# Mutating a minibinder against an Lcl C-terminal domain-containing protein

The target was an Lcl C-terminal domain-containing protein from Alcaligenaceae.

Target sequence: MNNMIPLDPGGLRLEIPASTLLGALSSYLASRPGQPVHQAKIGQYLPGQGGIYAGDILGDDGVVYGLVVASEDLDGTYTWGPDDGERTASTWDGLVNTNDLLRHDSAHPAARAARAYSADGHADFYLPAKRELQIIAANLPHLFQPKPYWTSTPHGSYTAWAVNFESGGVTSWLRGTEFRVRPVRRFTY

Starting binder, the first baseline: MRKATWTEIDKAYQDLIEEKEQEWLEENGDLDLSEDELEYELYKVMKEVEKEVFDFFRSRGLMDEF

Predicted starting complex, target first:
């Protein structure tokens, strides 16, 4: 059976196999601007976004964001910051939290380390908020060590939230405790 | 010897905090402290508990270095 398809662009006769044309069409359709991002699969690296797709979050601003995690943990462990009294911060918006921590007079090593990470031309990585890291723990627990990771969300005057990636549990710990950090960023659809 | 999991370490920490905070409140329940002063006293309890829990697991070889 002959599956060749003739092409005649600009007076040049060509014949190619149907399977080759279908493959080229598939590549073209996948590469078009405007392909729905809902076709992204959790756990896949998203070229151009800087990390592994971890699912979506509906922000309190009513916008749905895609979350990506850095491909690897940062080396070592980091403190959260000083035990400098009561703070309020977002439970969902780690970008705002990280920006606020980095504007603070005191050092915040976990947040600074997360912001220093860059990938795929993006430098807007941040220390995830509590809800962001909970979503990531639900979707991609095995990409993390079975250890606590800092969030950017403080608790009370002396602690901050961390997620234990062994269990997915969320508990608060003293801000001077040294935990792991995995940078994240978000994109809009 | 098997290392403790972080779930076990976290449970020991949280359980001991609850126990030590209750003991502190029973021993000091007649103090007239503001909310900020009480939170600071309980923070000192948390620091002691964290040290005790980590020392326990490290001294028995149950906990990796950070």
């Amino acid at each position: 059976m002959n599956n060749m398809i003739p092409l005649d662009p600009g007076g040049l006769r060509l014949e190619i196999p149907a399977s080759t044309l279908l493959g080229a069409l598939s590549s073209y359709l996948a590469s078009r601007p405007g392909q729905p991002v809902h076709q992204a699969k959790i756990g896949q690296y998203l070229p151009g976004q800087g990390g592994i797709y971890a699912g979506d979050i509906l922000g309190d601003d009513g916008v749905v964001y895609g979350l990506v995690v850095a491909s690897e943990d940062l080396d070592g462990t980091y403190t959260w910051g000083p035990d400098d009294g009561e703070r309020t911060a977002s439970t969902w918006d780690g970008l705002v939290n990280t920006n606020d921590l980095l504007r603070h007079d005191s050092a915040h090593p976990a947040a600074r380390a997360a912001r220093a990470y860059s990938a795929d031309g993006h430098a807007d990585f941040y220390l995830p908020a509590k809800r962001e890291l909970q979503i990531i723990a639900a979707n991609l627990p095995h990409l993390f060590q079975p250890k606590p990771y800092w969030t950017s969300t403080p608790h009370g005057s002396y602690t901050a939230w961390a997620v234990n990636f062994e269990s997915g549990g969320v508990t608060s710990w003293l801000r001077g405790t040294e935990f792991r950090v995995r940078p994240v960023r978000r994109f809009t659809y | 010897m098997r290392k403790a999991t972080w779930t076990e370490i976290d449970k020991a920490y949280q359980d001991l905090i609850e126990e030590k905070e209750q003991e502190w409140l029973e021993e000091n329940g007649d103090l007239d402290l503001s909310e900020d002063e009480l939170e600071y006293e309980l923070y000192k309890v948390m620091k002691e508990v964290e040290k005790e829990v980590f020392d326990f697991f490290r001294s028995r070889g149950l906990m990796d270095e950070f």

All structures and binding outcomes here were computed, and none was measured.

## D10P and M46Y

With D10P and M46Y, the binder was predicted to bind far less tightly. Asp10, in its first helix, had hydrogen-bonded to target Thr171 and packed against Trp173, while Met46, in the second, had touched target Thr159 and Leu174. The mutant could not be placed reliably, perhaps because proline disrupted the helix or tyrosine crowded the interface.

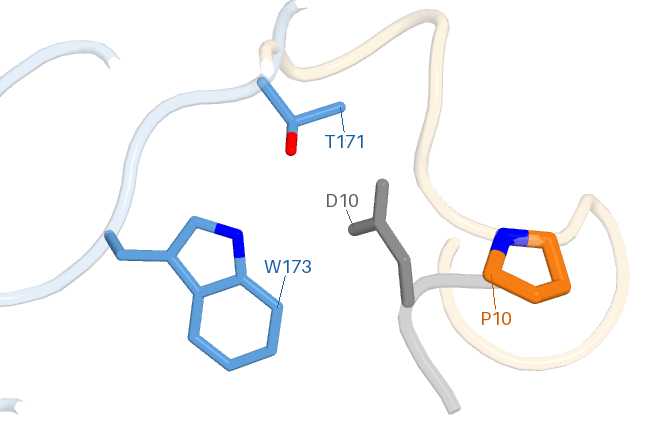
D10P overlaid on the baseline pose near Thr171 and Trp173, with the old side chain gray, the new one orange and target residues blue. Here and below, any dashes link polar atoms that lie close in one sampled model; only those that persist from model to model count as bonds in the text.

## E39I and E50D

When it came to E39I and E50D, predicted binding got much worse. In the second helix, Glu39 had hydrogen-bonded to target Ser157, which isoleucine's side chain cannot do, and Ile39 only touched target Tyr158. The shorter Asp50 kept target Leu174 but lost the hydrogen bond to Thr177.

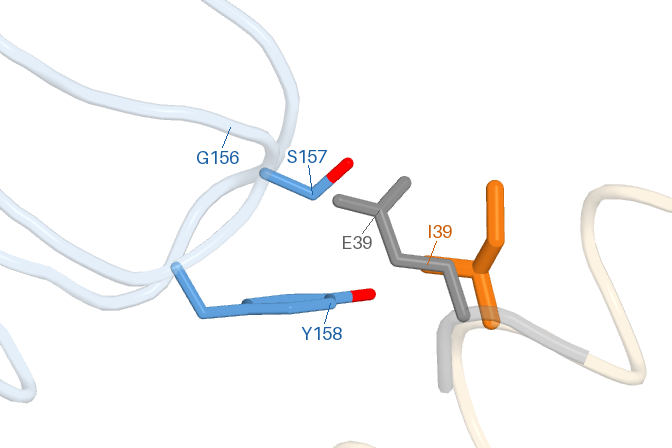
E39I beside target Ser157 and Tyr158.

## Y40M and Y43P

By the model's reckoning, the Y40M/Y43P mutant was a far weaker binder. Met40 lost Tyr40's contact with target Tyr158. Pro43 still touched that ring but gave up Tyr43's hydrogen bond to target Asp83 and its packing against Leu174. Proline probably also distorted the second helix.

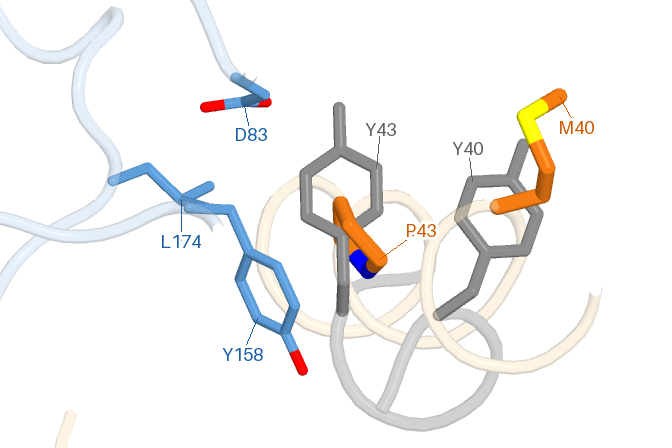
Y43P and Y40M near target Asp83, Tyr158 and Leu174.

## D10N and F54Y

The predicted effect of D10N and F54Y was strongly detrimental, and the binder adopted a different pose. Asn10 left target Thr171 to hydrogen-bond with Thr177 and the Leu174 backbone. Position 54, in the second helix, moved from target Trp173 and Thr177 to Asp83 and Tyr158. The new hydrogen bonds apparently did not compensate for the original fit.

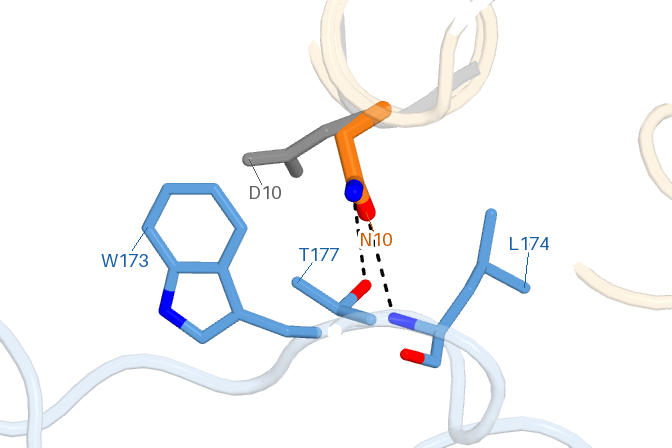
D10N near target Trp173, Leu174 and Thr177, with the old binder overlaid on the mutant's pose.

## Q14L and Y40V

Taken together, Q14L and Y40V appeared to disfavor binding in the model. Leu14, in the first helix, touched target Thr171 as glutamine had, but the small Val40 only grazed target Tyr158. Binder Asp10 also lost its packing against target Thr171 and Trp173, so the cost may have arisen beyond the mutated sites.

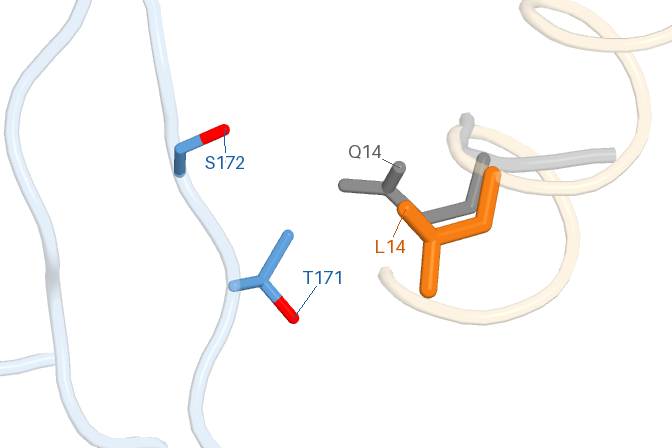
Q14L beside target Thr171 and Ser172.

## F56Y and F66R

With F56Y and F66R, the binder was predicted to bind about as tightly as before. Neither residue at 56 engaged the target steadily. In the binder's tail, Phe66 had only brushed target Thr77 and Glu178. Arg66 hydrogen-bonded through its backbone to target Lys147, which also gained a salt bridge with binder Asp64, but these additions brought no clear benefit.

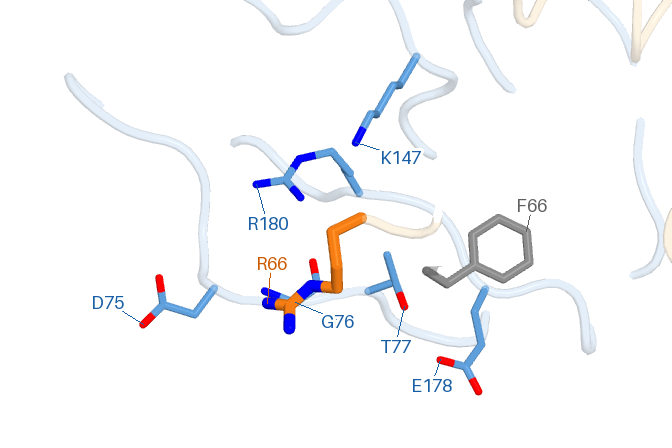
F66R near target Thr77, Lys147 and Glu178.

## Y13L and Q14N

As for Y13L and Q14N, predicted binding fell sharply, and no dependable pose emerged. In the first helix, Tyr13 had rested against target Trp173 and Gln14 against Thr171. The smaller replacements may have covered this strand poorly, though their separate effects were unknown.

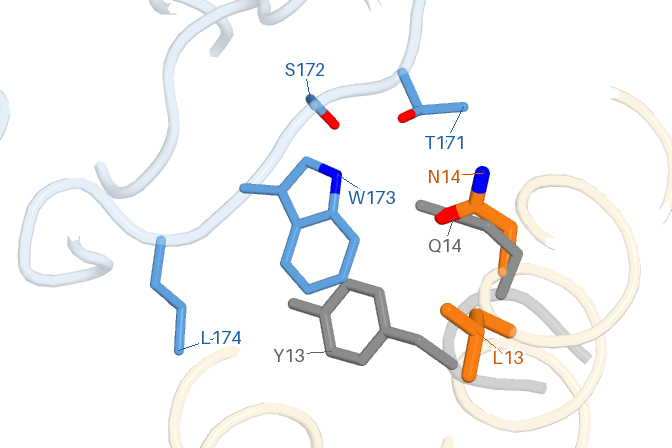
Y13L and Q14N overlaid on the baseline pose near target Thr171 and Trp173.

## M46V and F54Y

The model rated the M46V/F54Y mutant a much weaker binder. Val46 kept target Leu174 but no longer reached Thr159, while Tyr54 kept target Trp173 but lost Thr177. Valine is short and poorly suited to helices, and tyrosine adds a hydroxyl to accommodate, so either could have loosened the packing.

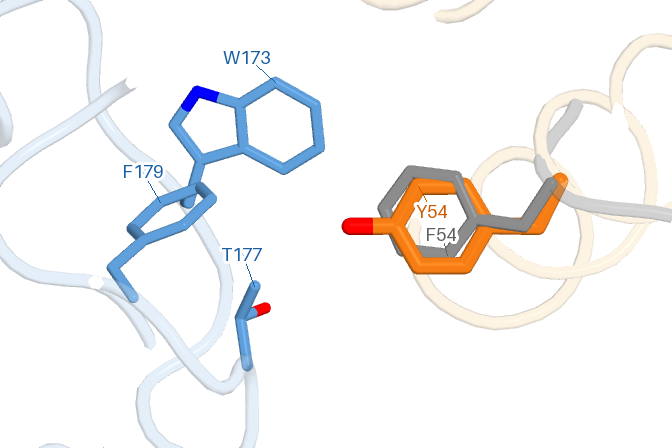
F54Y near target Trp173, Thr177 and Phe179.

## T7G and D10H

The computed effect of T7G and D10H was severely detrimental. Thr7, early in the first helix, had hydrogen-bonded to target Asn164 and Glu166, which glycine hardly contacted. His10 packed against target Thr171 and Trp173 without aspartate's hydrogen bond. These polar losses probably outweighed new contacts made by the binder's tail.

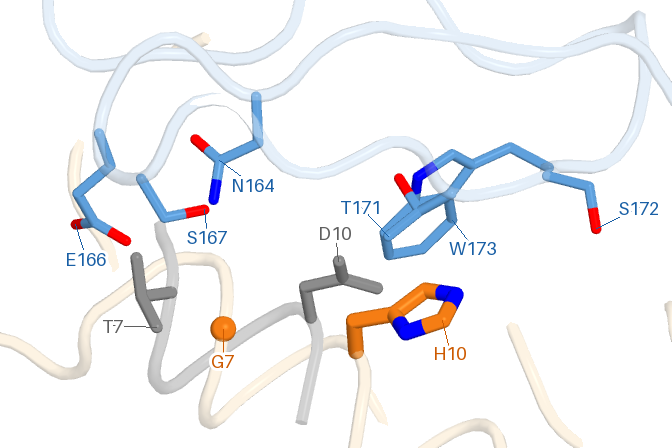
D10H and T7G near target Asn164, Glu166, Thr171 and Trp173.

## E39M and Y43F

As a pair, E39M and Y43F were predicted to disfavor binding. Met39 lost the hydrogen bonds to target Ser157. Phe43 preserved tyrosine's packing but, lacking the hydroxyl, could not hydrogen-bond to target Asp83. Both sites were thus left without their polar contacts.

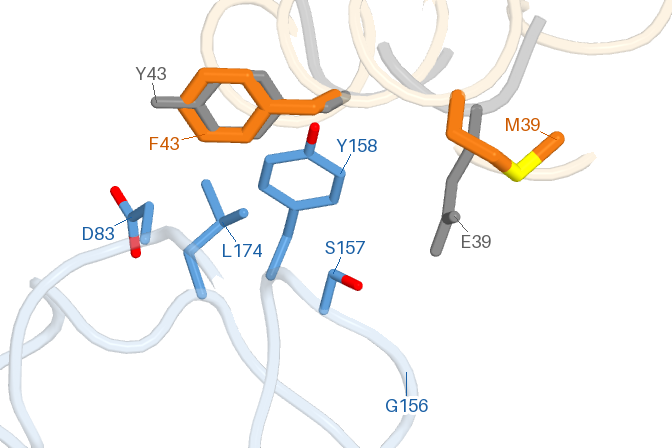
Y43F and E39M near target Asp83, Ser157 and Tyr158.

## E39D and Y43M

With E39D and Y43M, the binder was predicted to bind more tightly, and this mutant became the baseline. Asp39 retained a hydrogen bond to target Ser157. Met43 touched only target Tyr158, while binder Lys47 formed a salt bridge with target Asp83, Tyr43's former partner. Removing the ring may have let lysine reach that carboxylate. Tyrosine's hydrogen bond was evidently dispensable here.

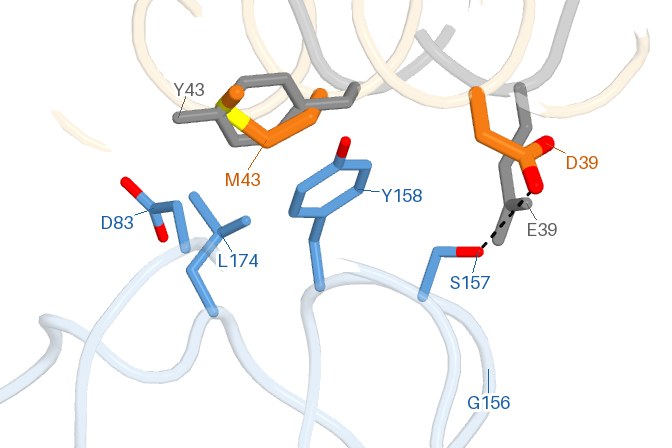
Y43M and E39D near target Asp83, Ser157 and Tyr158.

## Y13R and F66P

When it came to Y13R and F66P, predicted binding got better, and both were carried into the baseline. Arg13, with its long stem and polar tip, kept the packing against target Trp173 and added a hydrogen bond to the Ser172 backbone. Pro66, with no helix to break, kept target Thr77 and exchanged Glu178 for Phe179. Binder Asp64 and Glu65 also engaged target Lys147. Either mutation could have supplied the gain.

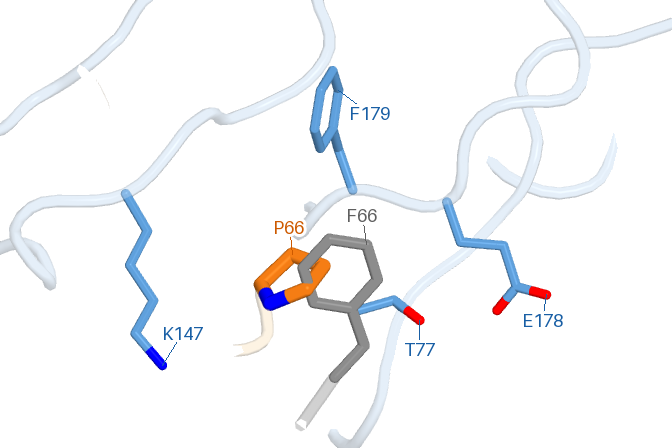
F66P near target Thr77, Lys147, Glu178 and Phe179, with the old binder overlaid on the mutant's pose.

## D39E and E50T

By the model's reckoning, the D39E/E50T mutant roughly matched the baseline and was not kept. Glu39 regained contacts with target Tyr158 and the Ser157 backbone. Thr50, however, lost target Thr177, and binder Lys47 lost its salt bridge. Gains and losses may have cancelled.

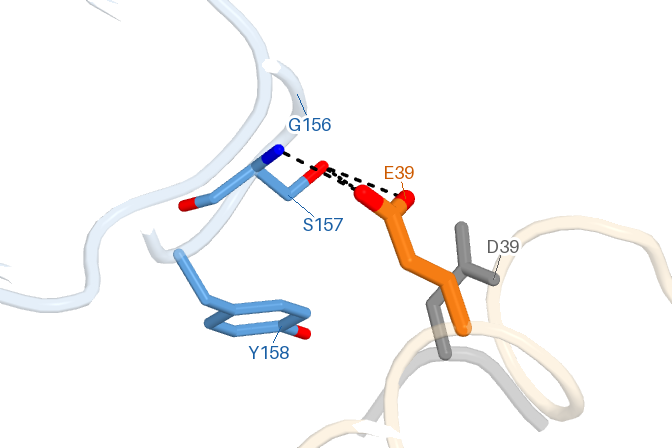
D39E beside target Ser157 and Tyr158.

## D10E and R13L

The predicted effect of D10E and R13L was detrimental. Glu10 kept the hydrogen bond to target Thr171 and also reached Asn164. Leu13 still lay against target Trp173 but could not hydrogen-bond to Ser172. That loss was a plausible cause, although the longer acid at 10 might also have fitted less well.

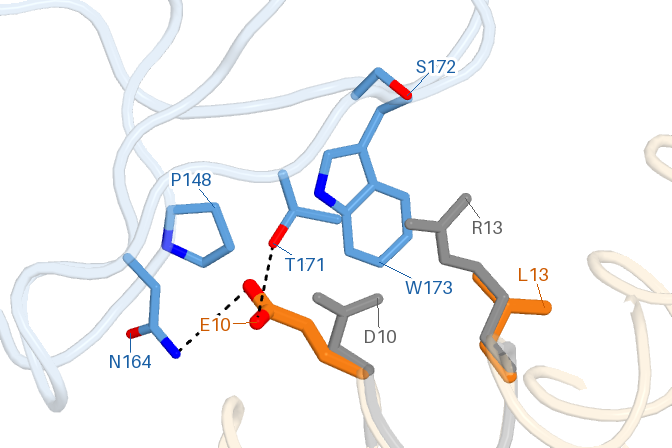
D10E and R13L near target Asn164, Thr171, Ser172 and Trp173.

## D36A and Y40Q

Taken together, D36A and Y40Q appeared binding-neutral in the model, so the baseline stood. In the second helix, Asp36 had skimmed target Tyr158 and Tyr40 had packed against it. Neither replacement held a steady contact. Binder Met46 picked up Tyr158, perhaps compensating, and Tyr40 looked dispensable in this background.

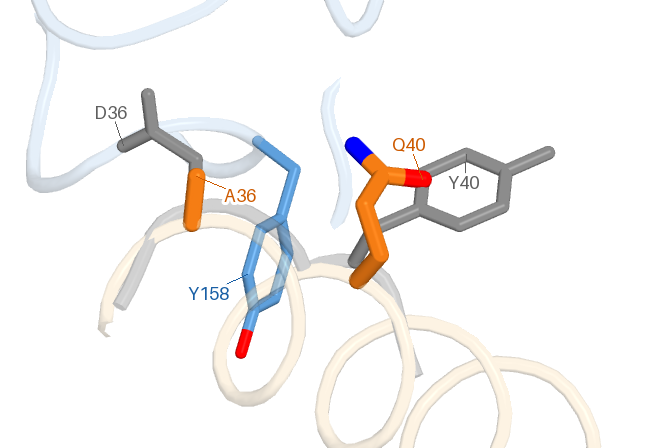
Y40Q and D36A beside target Tyr158.

## D10L and E65D

With D10L and E65D, the binder was predicted to bind far less tightly. Asp65 preserved the backbone hydrogen bond to target Lys147. Leu10 lost both the hydrogen bond to target Thr171 and contact with Trp173, and binder Trp6 also left Trp173. This suggested position 10 as the likelier cause.

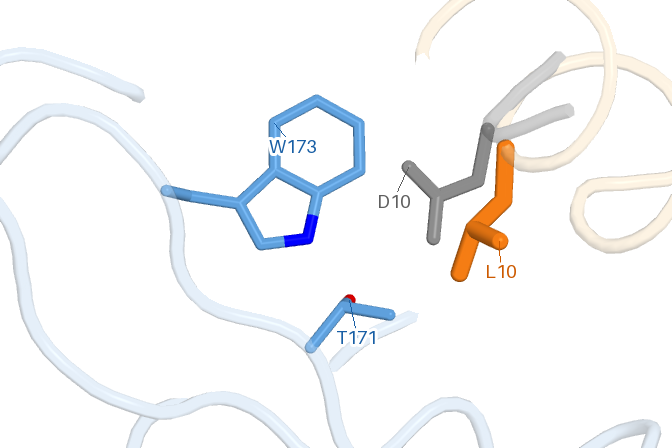
D10L beside target Thr171 and Trp173.

## Y40F and E50R

As for Y40F and E50R, predicted binding stayed about where it was, and neither was kept. Phe40 packed against target Tyr158 as tyrosine had. Arg50 maintained a hydrogen bond to target Thr177 and touched Leu174. A threonine hydroxyl can donate or accept, which may explain why reversing the charge was tolerated.

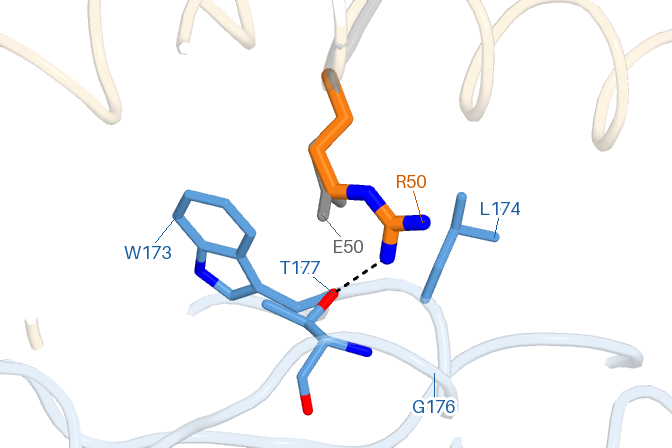
E50R near target Trp173, Leu174 and Thr177.

## The final design

The best design carried Y13R, E39D, Y43M and F66P. It had a confidently modelled interface and was predicted to bind far better than the starting binder.

Final sequence: MRKATWTEIDKARQDLIEEKEQEWLEENGDLDLSEDELDYELMKVMKEVEKEVFDFFRSRGLMDEP

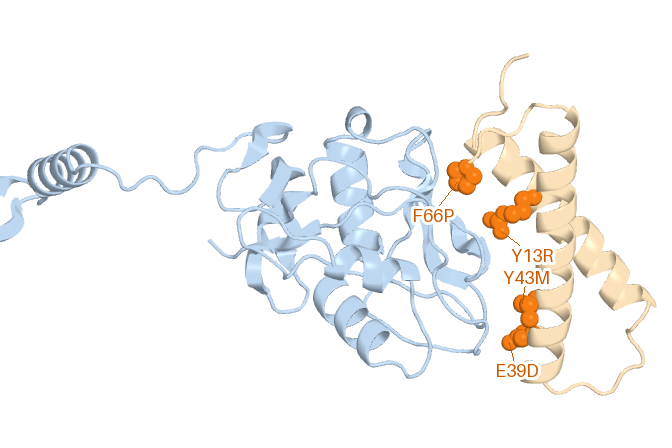
The final complex, with the target pale blue, the binder pale orange and side chains that differ from the start as orange spheres.

## What this target wants

The predictions favored a binder that covered target Trp173 and made hydrogen bonds around it, although paired mutations left individual contributions uncertain. In the binder's first helix, Trp6, never mutated, packed against target Lys147, Pro148, Trp173 and Phe179. The hydroxyl-bearing Thr7 engaged target Asn164 and Glu166, the short acid Asp10 engaged Thr171, and the long, polar Arg13 reached the Ser172 backbone. Every mutant that replaced Asp10 fared worse.

In the second helix, the predictions favored an acid at 39 for target Ser157, flexible methionines at 43 and 46 for Tyr158, Thr159 and Leu174, lysine at 47 near Asp83, and phenylalanine at 54 against Trp173. Positions 36, 40, 50 and 56 tolerated some substitutions. In the tail, the favored design paired acidic Asp64 with target Lys147 and set a compact Pro66 against Thr77 and Phe179.

The changes to avoid, on these predictions, were proline within either helix, glycine at 7, leucine at 13, hydrophobic residues at 39 and tyrosine at 54, each seen only in mutants that scored below their baseline.